The target is the TrbG/VirB9 family P-type conjugative transfer protein from Campylobacter.

Target sequence: MPSIVTAPLRLTDIALEPGEVIKDVQIGDSIRWAVSLSISGEEPYLISHIIVKPTDKNLQTTMNIMTNKRVYRLNLISEAKKFMPAVSFNYPNSIIKTLEDYKNQMKAKSEAKNFYKTKDDEIPSNIEKFRLWL

Starting binder sequence: DLDPEPYPPNRPRFYLRVKGRRFLIILYRTSSGRYMWLMFLVDDGRFRLLAEGKFDDKDEAPASVLRALEEAVR

In silico complex, binder last:
């Protein structure tokens, strides 16, 4: 199981296989580790990202990522200065497999609490902001 | 309030809180010009994909997402 090295004040971006869709992300220590999800690229090769940041050095936790293709069981550690800004994995036949897996688009769900401060806003707000981003 | 990610500009992310539950909505545009969205339930360090959808008209995006959100909290 590979260890992913992180540091305070720095982001570590875990990029998954093109066409791989996240269904569930779980972290053992949701208090001292901030987790964020994002997507880059274009269909059918969208890349899911799990971005992590520790609050302090000398922390350790585990993270499970469940996708339409596999389960990742990752060890996260934090150090004072050393960190991995970008992490990806190699998969046999990933190009062919990615095209096939895109056809089998997922429909699963995922939940997590973001340790990095997000707004604790109540009811959904100004819907017009969606238009501004399209 | 929504807190969209400013970069990349066509991949906005929104954190919403409804009835004590937090949601992350990711909106993106396909290469064919259609719009897609993903909705995750966010709870205590966990992200679970609850729903996804597509729409052709960007003016319908808010209604599509709101309908799914209402279903998720029902």
């Amino acid at each position: 199981m590979p260890s992913i090295v992180t540091a305070p004040l720095r982001l570590t971006d875990i990029a998954l296989e093109p066409g791989e869709v996240i269904k569930d992300v779980q972290i053992g220590d949701s208090i001292r580790w901030a987790v964020s999800l994002s997507i880059s690229g274009e269909e059918p090769y969208l890349i899911s990202h799990i971005i992590v940041k520790p609050t302090d050095k000398n922390l350790q936790t585990t993270m499970n990522i469940m996708t339409n293709k596999r389960v990742y069981r990752l060890n996260l550690i934090s150090e004072a200065k050393k960190f991995m800004p970008a992490v990806s994995f190699n998969y046999p036949n990933s190009i062919i497999k990615t095209l096939e897996d895109y056809k089998n688009q997922m429909k699963a769900k995922s939940e997590a609490k973001n340790f990095y401060k997000t707004k604790d806003d109540e009811i959904p707000s100004n819907i017009e902001k969606f238009r501004l981003w399209l | 309030d929504l807190d969209p990610e400013p970069y990349p500009p066509n991949r906005p992310r929104f954190y919403l809180r409804v009835k004590g539950r937090r949601f992350l909505i990711i909106l993106y545009r396909t290469s064919s010009g259609r719009y897609m969205w993903l909705m995750f339930l966010v709870d205590d360090g966990r992200f679970r994909l609850l729903a996804e959808g597509k729409f052709d008209d960007k003016d319908e995006a808010p209604a599509s997402v709101l309908r799914a959100l209402e279903e998720a909290v029902r």

All structures and binding outcomes described here are computed predictions, which only experiment could confirm.

## Step 1: Positions 14 and 41

The binder swaps F14I/L41R rank level with the starting design in the prediction, so it remains the baseline. On the binder's first strand, Phe14 packs against target Phe130 and Trp133, whereas the smaller isoleucine reaches only Trp133. Position 41 has no lasting contact either way. The pose moves and sheds several other contacts, apparently at little net cost.

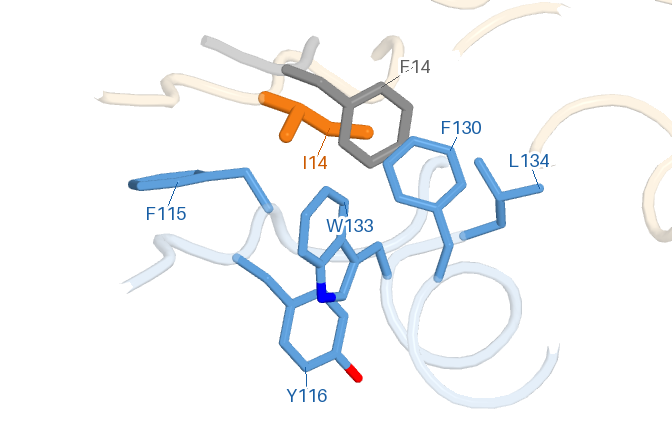
F14I near target Phe130 and Trp133, with the old side chain in gray, the new one in orange and target residues in blue. Only one of the repeated predictions is pictured each time, with dashes for its possible hydrogen bonds; the text counts only contacts that most of the models share.

## Step 2: Positions 16 and 28

L16V/Y28L comes out ahead in the prediction and becomes the baseline. Binder Leu16 rests on target Pro124, while valine only grazes Ile123. On the second strand, Leu28 preserves the tyrosine's packing against target Ile39 and Leu46. An aliphatic side chain may fit these aliphatic partners well, but the pose also changes, and neither swap can be credited alone.

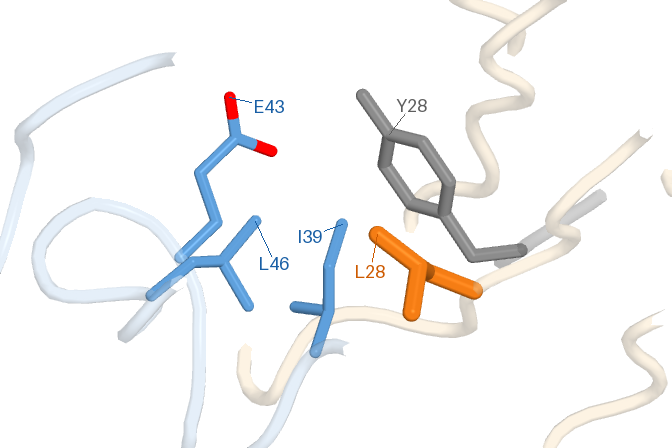
Y28L beside target Ile39, Glu43 and Leu46.

## Step 3: Positions 6 and 45

P6A/G45K is inferior by the score and is discarded. Binder loop position 6 trades a faint contact with target Trp133 for one with Lys129. Binder Gly45 brushes target Val25, Ile27 and Ser30, whereas lysine makes a backbone hydrogen bond with Ile27. Despite that bond, the loop may prefer glycine's flexibility; binder Arg48 also loses its packing on target Asp24.

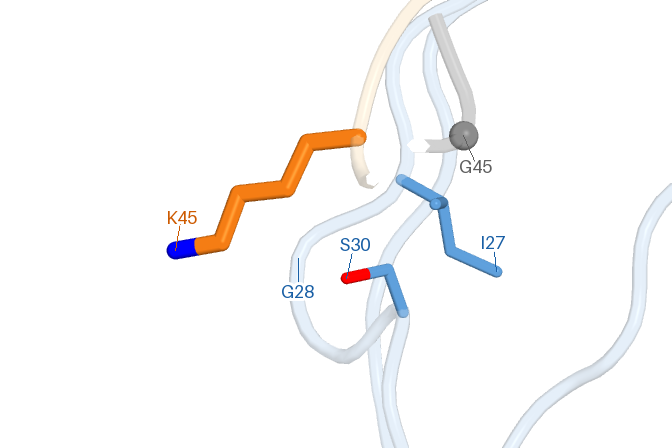
G45K beside target Ile27, Gly28 and Ser30.

## Step 4: Positions 22 and 47

With R22I/F47S, the design falls far behind in the prediction, and the baseline stands. Binder position 22 makes no persistent contact in either form. Phe47, on the fourth strand, hydrogen-bonds through its backbone to target Val25 and lays its ring against Val25, Val35 and Leu37. Serine keeps the bond but none of the packing, so leaving this hydrophobic patch uncovered is the likely cause.

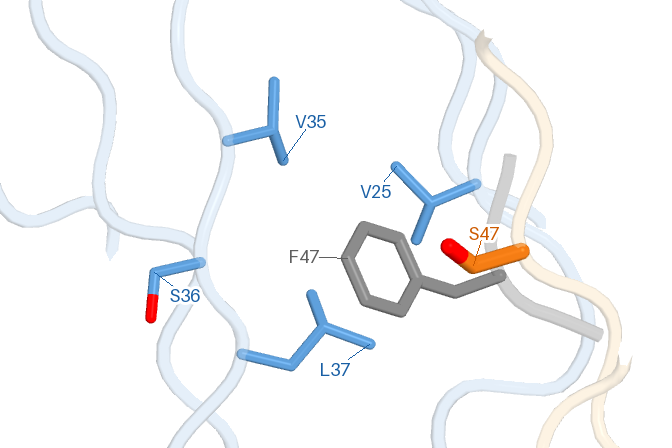
F47S at target Val25, Val35 and Leu37.

## Step 5: Positions 8 and 11

P8T/R11L ranks worse in the prediction and is not kept. Neither binder loop residue holds a stable contact in the baseline, and the only new one from either is a light touch of Leu11 on target Ile39. The pose moves, but these contacts do not explain the decline.

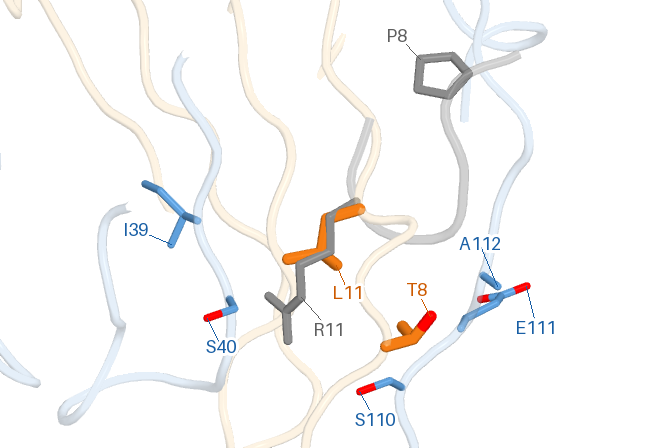
R11L and P8T near target Ile39, Ser40 and Glu111, with the old binder laid onto the new pose.

## Step 6: Positions 47 and 66

F47K/L66W is far inferior by the score and is dropped. In the baseline, binder Phe47 covers target Val25, Val35 and Leu37, and Leu66, in the helix, leans on target Phe130. The variant cannot be placed reliably, so its contacts are unknown. A charge would plausibly suit the hydrophobic patch poorly, though the bulky tryptophan may contribute.

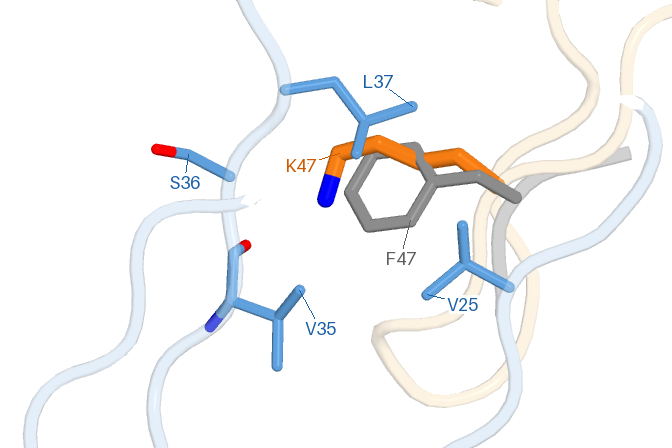
F47K near target Val25, Val35 and Leu37, with the variant laid onto the earlier design's pose.

## Step 7: Positions 9 and 47

The prediction puts P9W/F47N behind the baseline, which is retained. Binder position 9 forms no regular contact as proline or tryptophan. Asn47 keeps the backbone bond to target Val25 and still packs on Leu37, but gives up packing on Val25 and Val35. This partial cover may explain why the decline is milder than with serine, although the accompanying swaps differ.

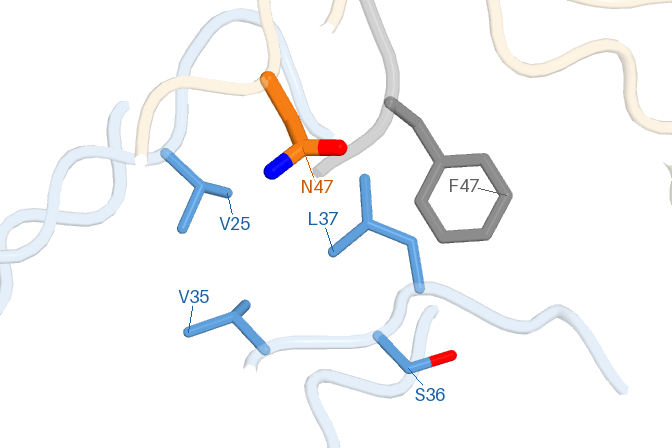
F47N at target Val25, Val35 and Leu37.

## Step 8: Positions 2 and 7

L2P/Y7F leaves the score essentially unchanged and is not adopted. In the binder's opening loop, Leu2 skims target Leu132 and Tyr7 packs against Trp133. Both contacts disappear as the pose adjusts, suggesting that they add little to predicted binding.

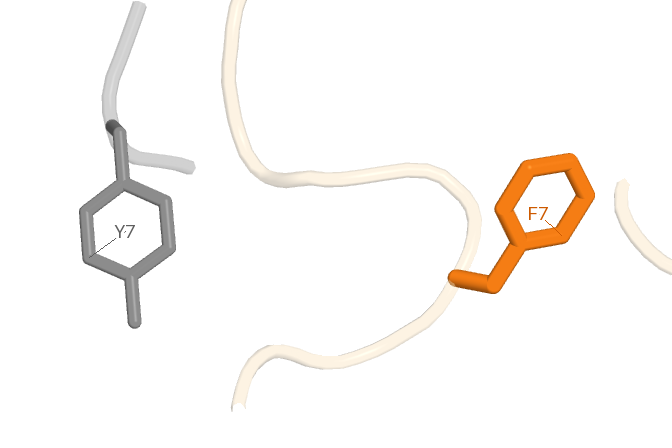
Y7F, with the old binder laid onto the new pose and no target residue close enough to draw.

## Step 9: Positions 46 and 66

R46H/L66F ranks worse in the prediction and is set aside. Binder Arg46, on the fourth strand, forms a salt bridge with target Asp24 and packs on Gln26. Histidine, shorter and mostly neutral, keeps the packing and hydrogen-bonds to the backbone of target Ile27, but loses the bridge. That loss may be decisive, though binder position 66 also switches from target Phe130 to Trp133, and binder Arg48 leaves Asp24.

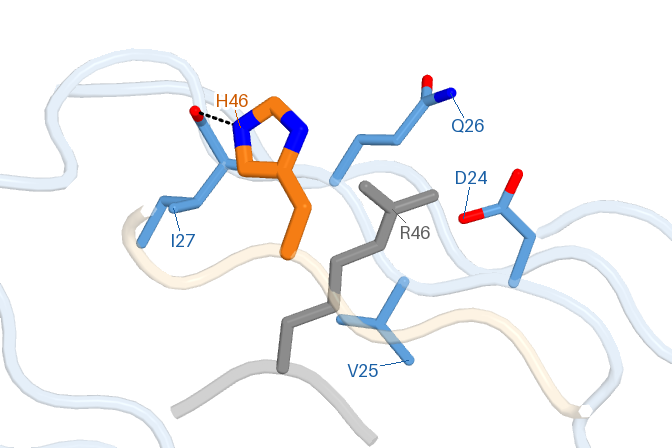
R46H beside target Asp24, Gln26 and Ile27.

## Step 10: Positions 11 and 46

By the score, R11N/R46E is greatly inferior, so the baseline holds. Binder Arg11 has no settled contact to lose, whereas Arg46 pairs with target Asp24. No trustworthy pose emerges for the variant. Repulsion between glutamate and that aspartate is a reasonable, if unconfirmed, explanation.

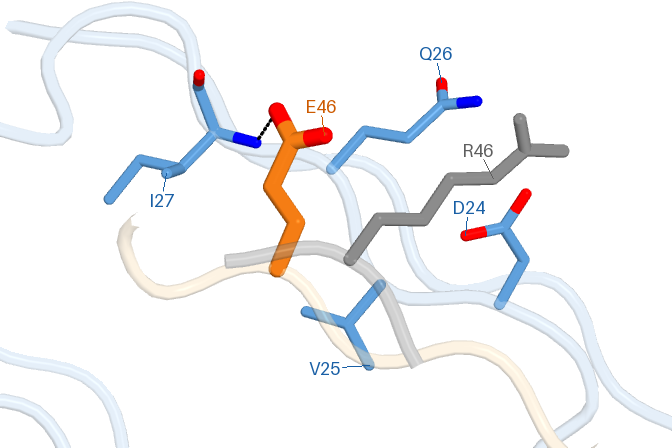
R46E near target Asp24 and Gln26.

## Step 11: Positions 13 and 46

R13F/R46N comes out far behind in the prediction and is rejected. Binder Arg13, on the first strand, hydrogen-bonds to the backbone of target Leu37, a contact that phenylalanine loses. Like histidine, Asn46 packs on target Gln26 and bonds to the Ile27 backbone without bridging to Asp24. Losing both polar anchors could account for the larger drop.

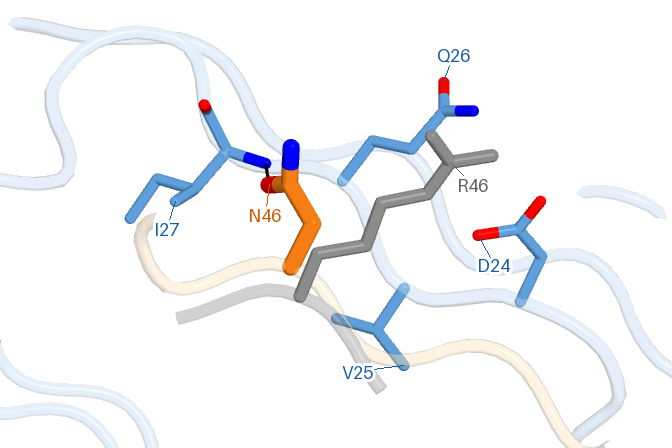
R46N beside target Asp24, Gln26 and Ile27.

## Step 12: Positions 10 and 30

N10D/T30L is superior by the score and is carried forward as the baseline. On the binder's second strand, both Thr30 and Leu30 pack against target Glu43, and leucine may offer its carbon chain more nonpolar surface. In the loop, Asn10 has no consistent partner, while Asp10 brings a like charge near target Glu42. That should be unfavorable, so the gain may stem from leucine or the altered pose.

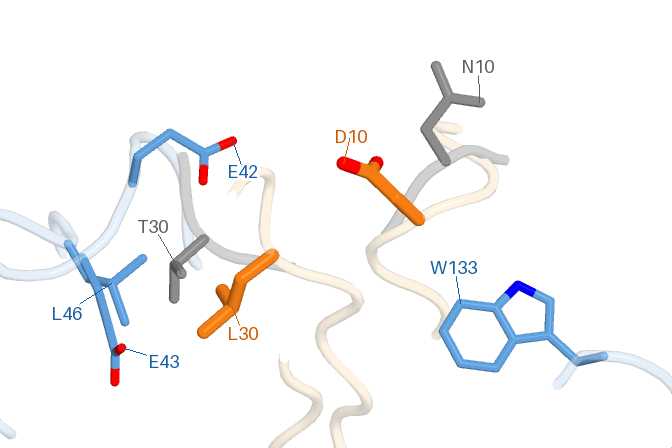
T30L and N10D near target Glu42, Glu43 and Leu46.

## Step 13: Positions 38 and 55

L38Q/F55E ranks better in the prediction and replaces the baseline. On the binder's third strand, Leu38 packs on target Ile39, while polar glutamine only brushes Val21 and Ile39. Position 55 has no sustained contact before or after. In the new pose, binder Met36 packs on Ile39, perhaps compensating, but binder Arg11 loses bonds to target Gly41 and Glu42, and binder Pro62 leaves target Arg131. The contacts give no clear reason for the gain.

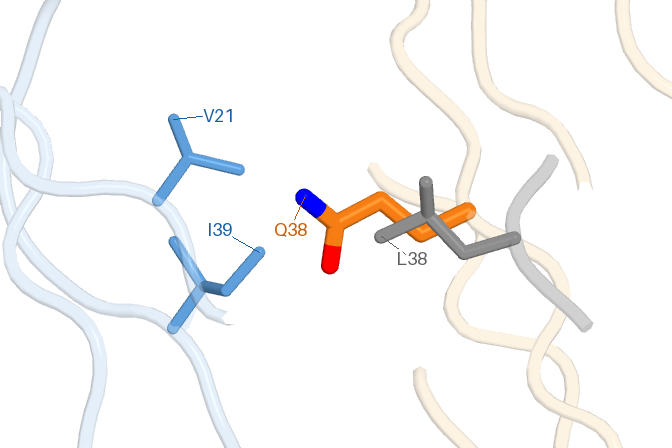
L38Q beside target Val21 and Ile39.

## Step 14: Positions 22 and 46

R22K/R46K ranks much worse in the prediction and goes no further. Binder Arg22 lightly touches target Thr118, Lys119 and Asp120, which lysine does not maintain. Lys46 still packs on target Gln26 but makes no salt bridge with Asp24. Positive charge alone thus seems insufficient; arginine's reach and broad guanidinium group may be what the bridge requires.

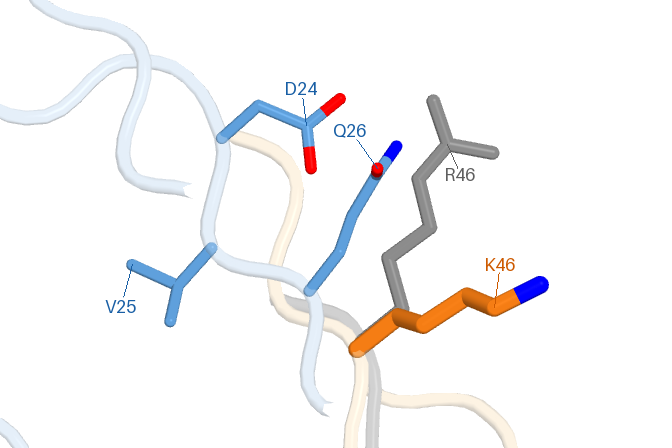
R46K beside target Asp24, Val25 and Gln26.

## Step 15: Positions 8 and 28

P8S/L28K is on a par with the baseline by the score and is not retained. Binder position 8 still lacks a stable partner. Leu28 packs against target Ile39 and Ala112, whereas lysine lies against Phe115, presumably through its carbon chain. Position 28 therefore appears fairly tolerant.

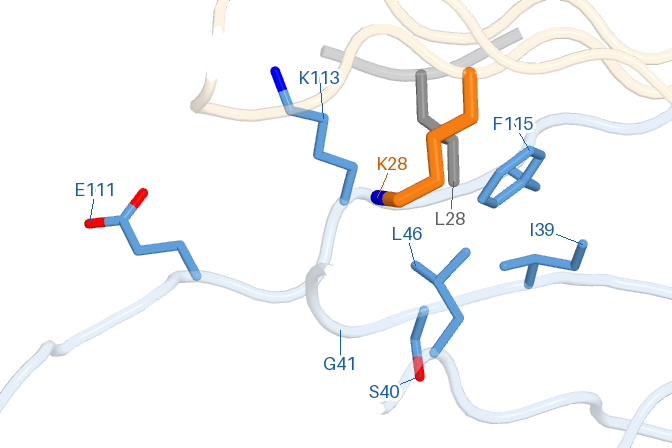
L28K near target Ile39, Leu46 and Phe115.

## Step 16: Positions 31 and 44

S31K/D44P comes out ahead in the prediction and becomes the baseline. Binder Ser31, in a loop, hydrogen-bonds to target Glu42 through both backbone and side chain. Lysine keeps the backbone bond and packs along Glu42, where its positive charge may help. Binder position 44 only grazes target Ser30 in either form, though proline may stiffen its loop. The gain comes despite binder Val65, Leu66 and Leu69 leaving target Phe130.

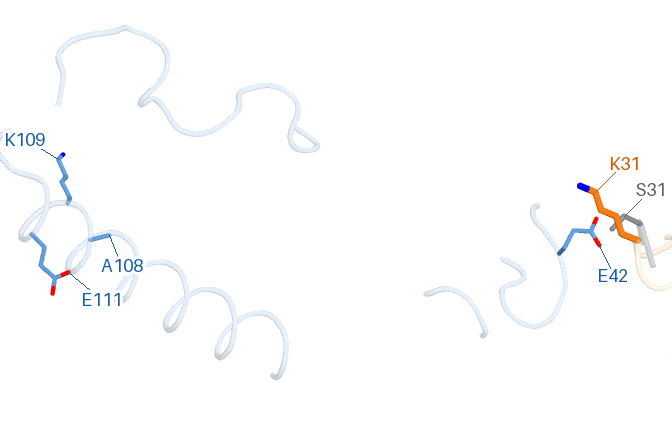
S31K near target Glu42, Lys109 and Glu111.

## What the predictions favor

The best design carries L16V/Y28L, N10D/T30L, L38Q/F55E and S31K/D44P. It ranks far better than the start in the prediction, and its interface is modelled with confidence.

Final binder sequence: DLDPEPYPPDRPRFYVRVKGRRFLIILLRLKSGRYMWQMFLVDPGRFRLLAEGKEDDKDEAPASVLRALEEAVR

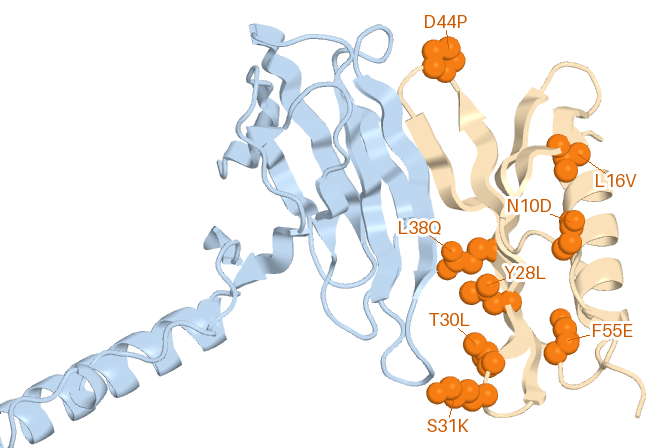
The final complex, with the target in pale blue, the binder in pale orange and side chains that differ from the start as orange spheres.

Because all swaps came in pairs, preferences at single positions are inferences. The predictions favor strand pairing, with the backbones of binder Gly45, Phe47 and Leu49 bonded to target Ile27, Val25 and Lys23. Position 47 appears to need a large hydrophobic side chain over target Val25, Val35 and Leu37, and position 46 an arginine that reaches Asp24. Binder Arg13 adds a bond to the target Leu37 backbone.

Around this core, the favored design uses nonpolar side chains: binder Leu24 and Phe40 on target Leu37, Ile26, Leu28 and Met36 on Ile39, and Leu30 on Glu43 and Leu46. Basic residues meet the target's acidic loop, with binder Lys31 against Glu42, and Arg34 and Lys54 forming salt bridges to Glu43. Contacts with target Phe130 and Trp133 seem dispensable. The predictions argue most strongly against polar or charged residues at binder position 47 and against replacing Arg46, even with lysine.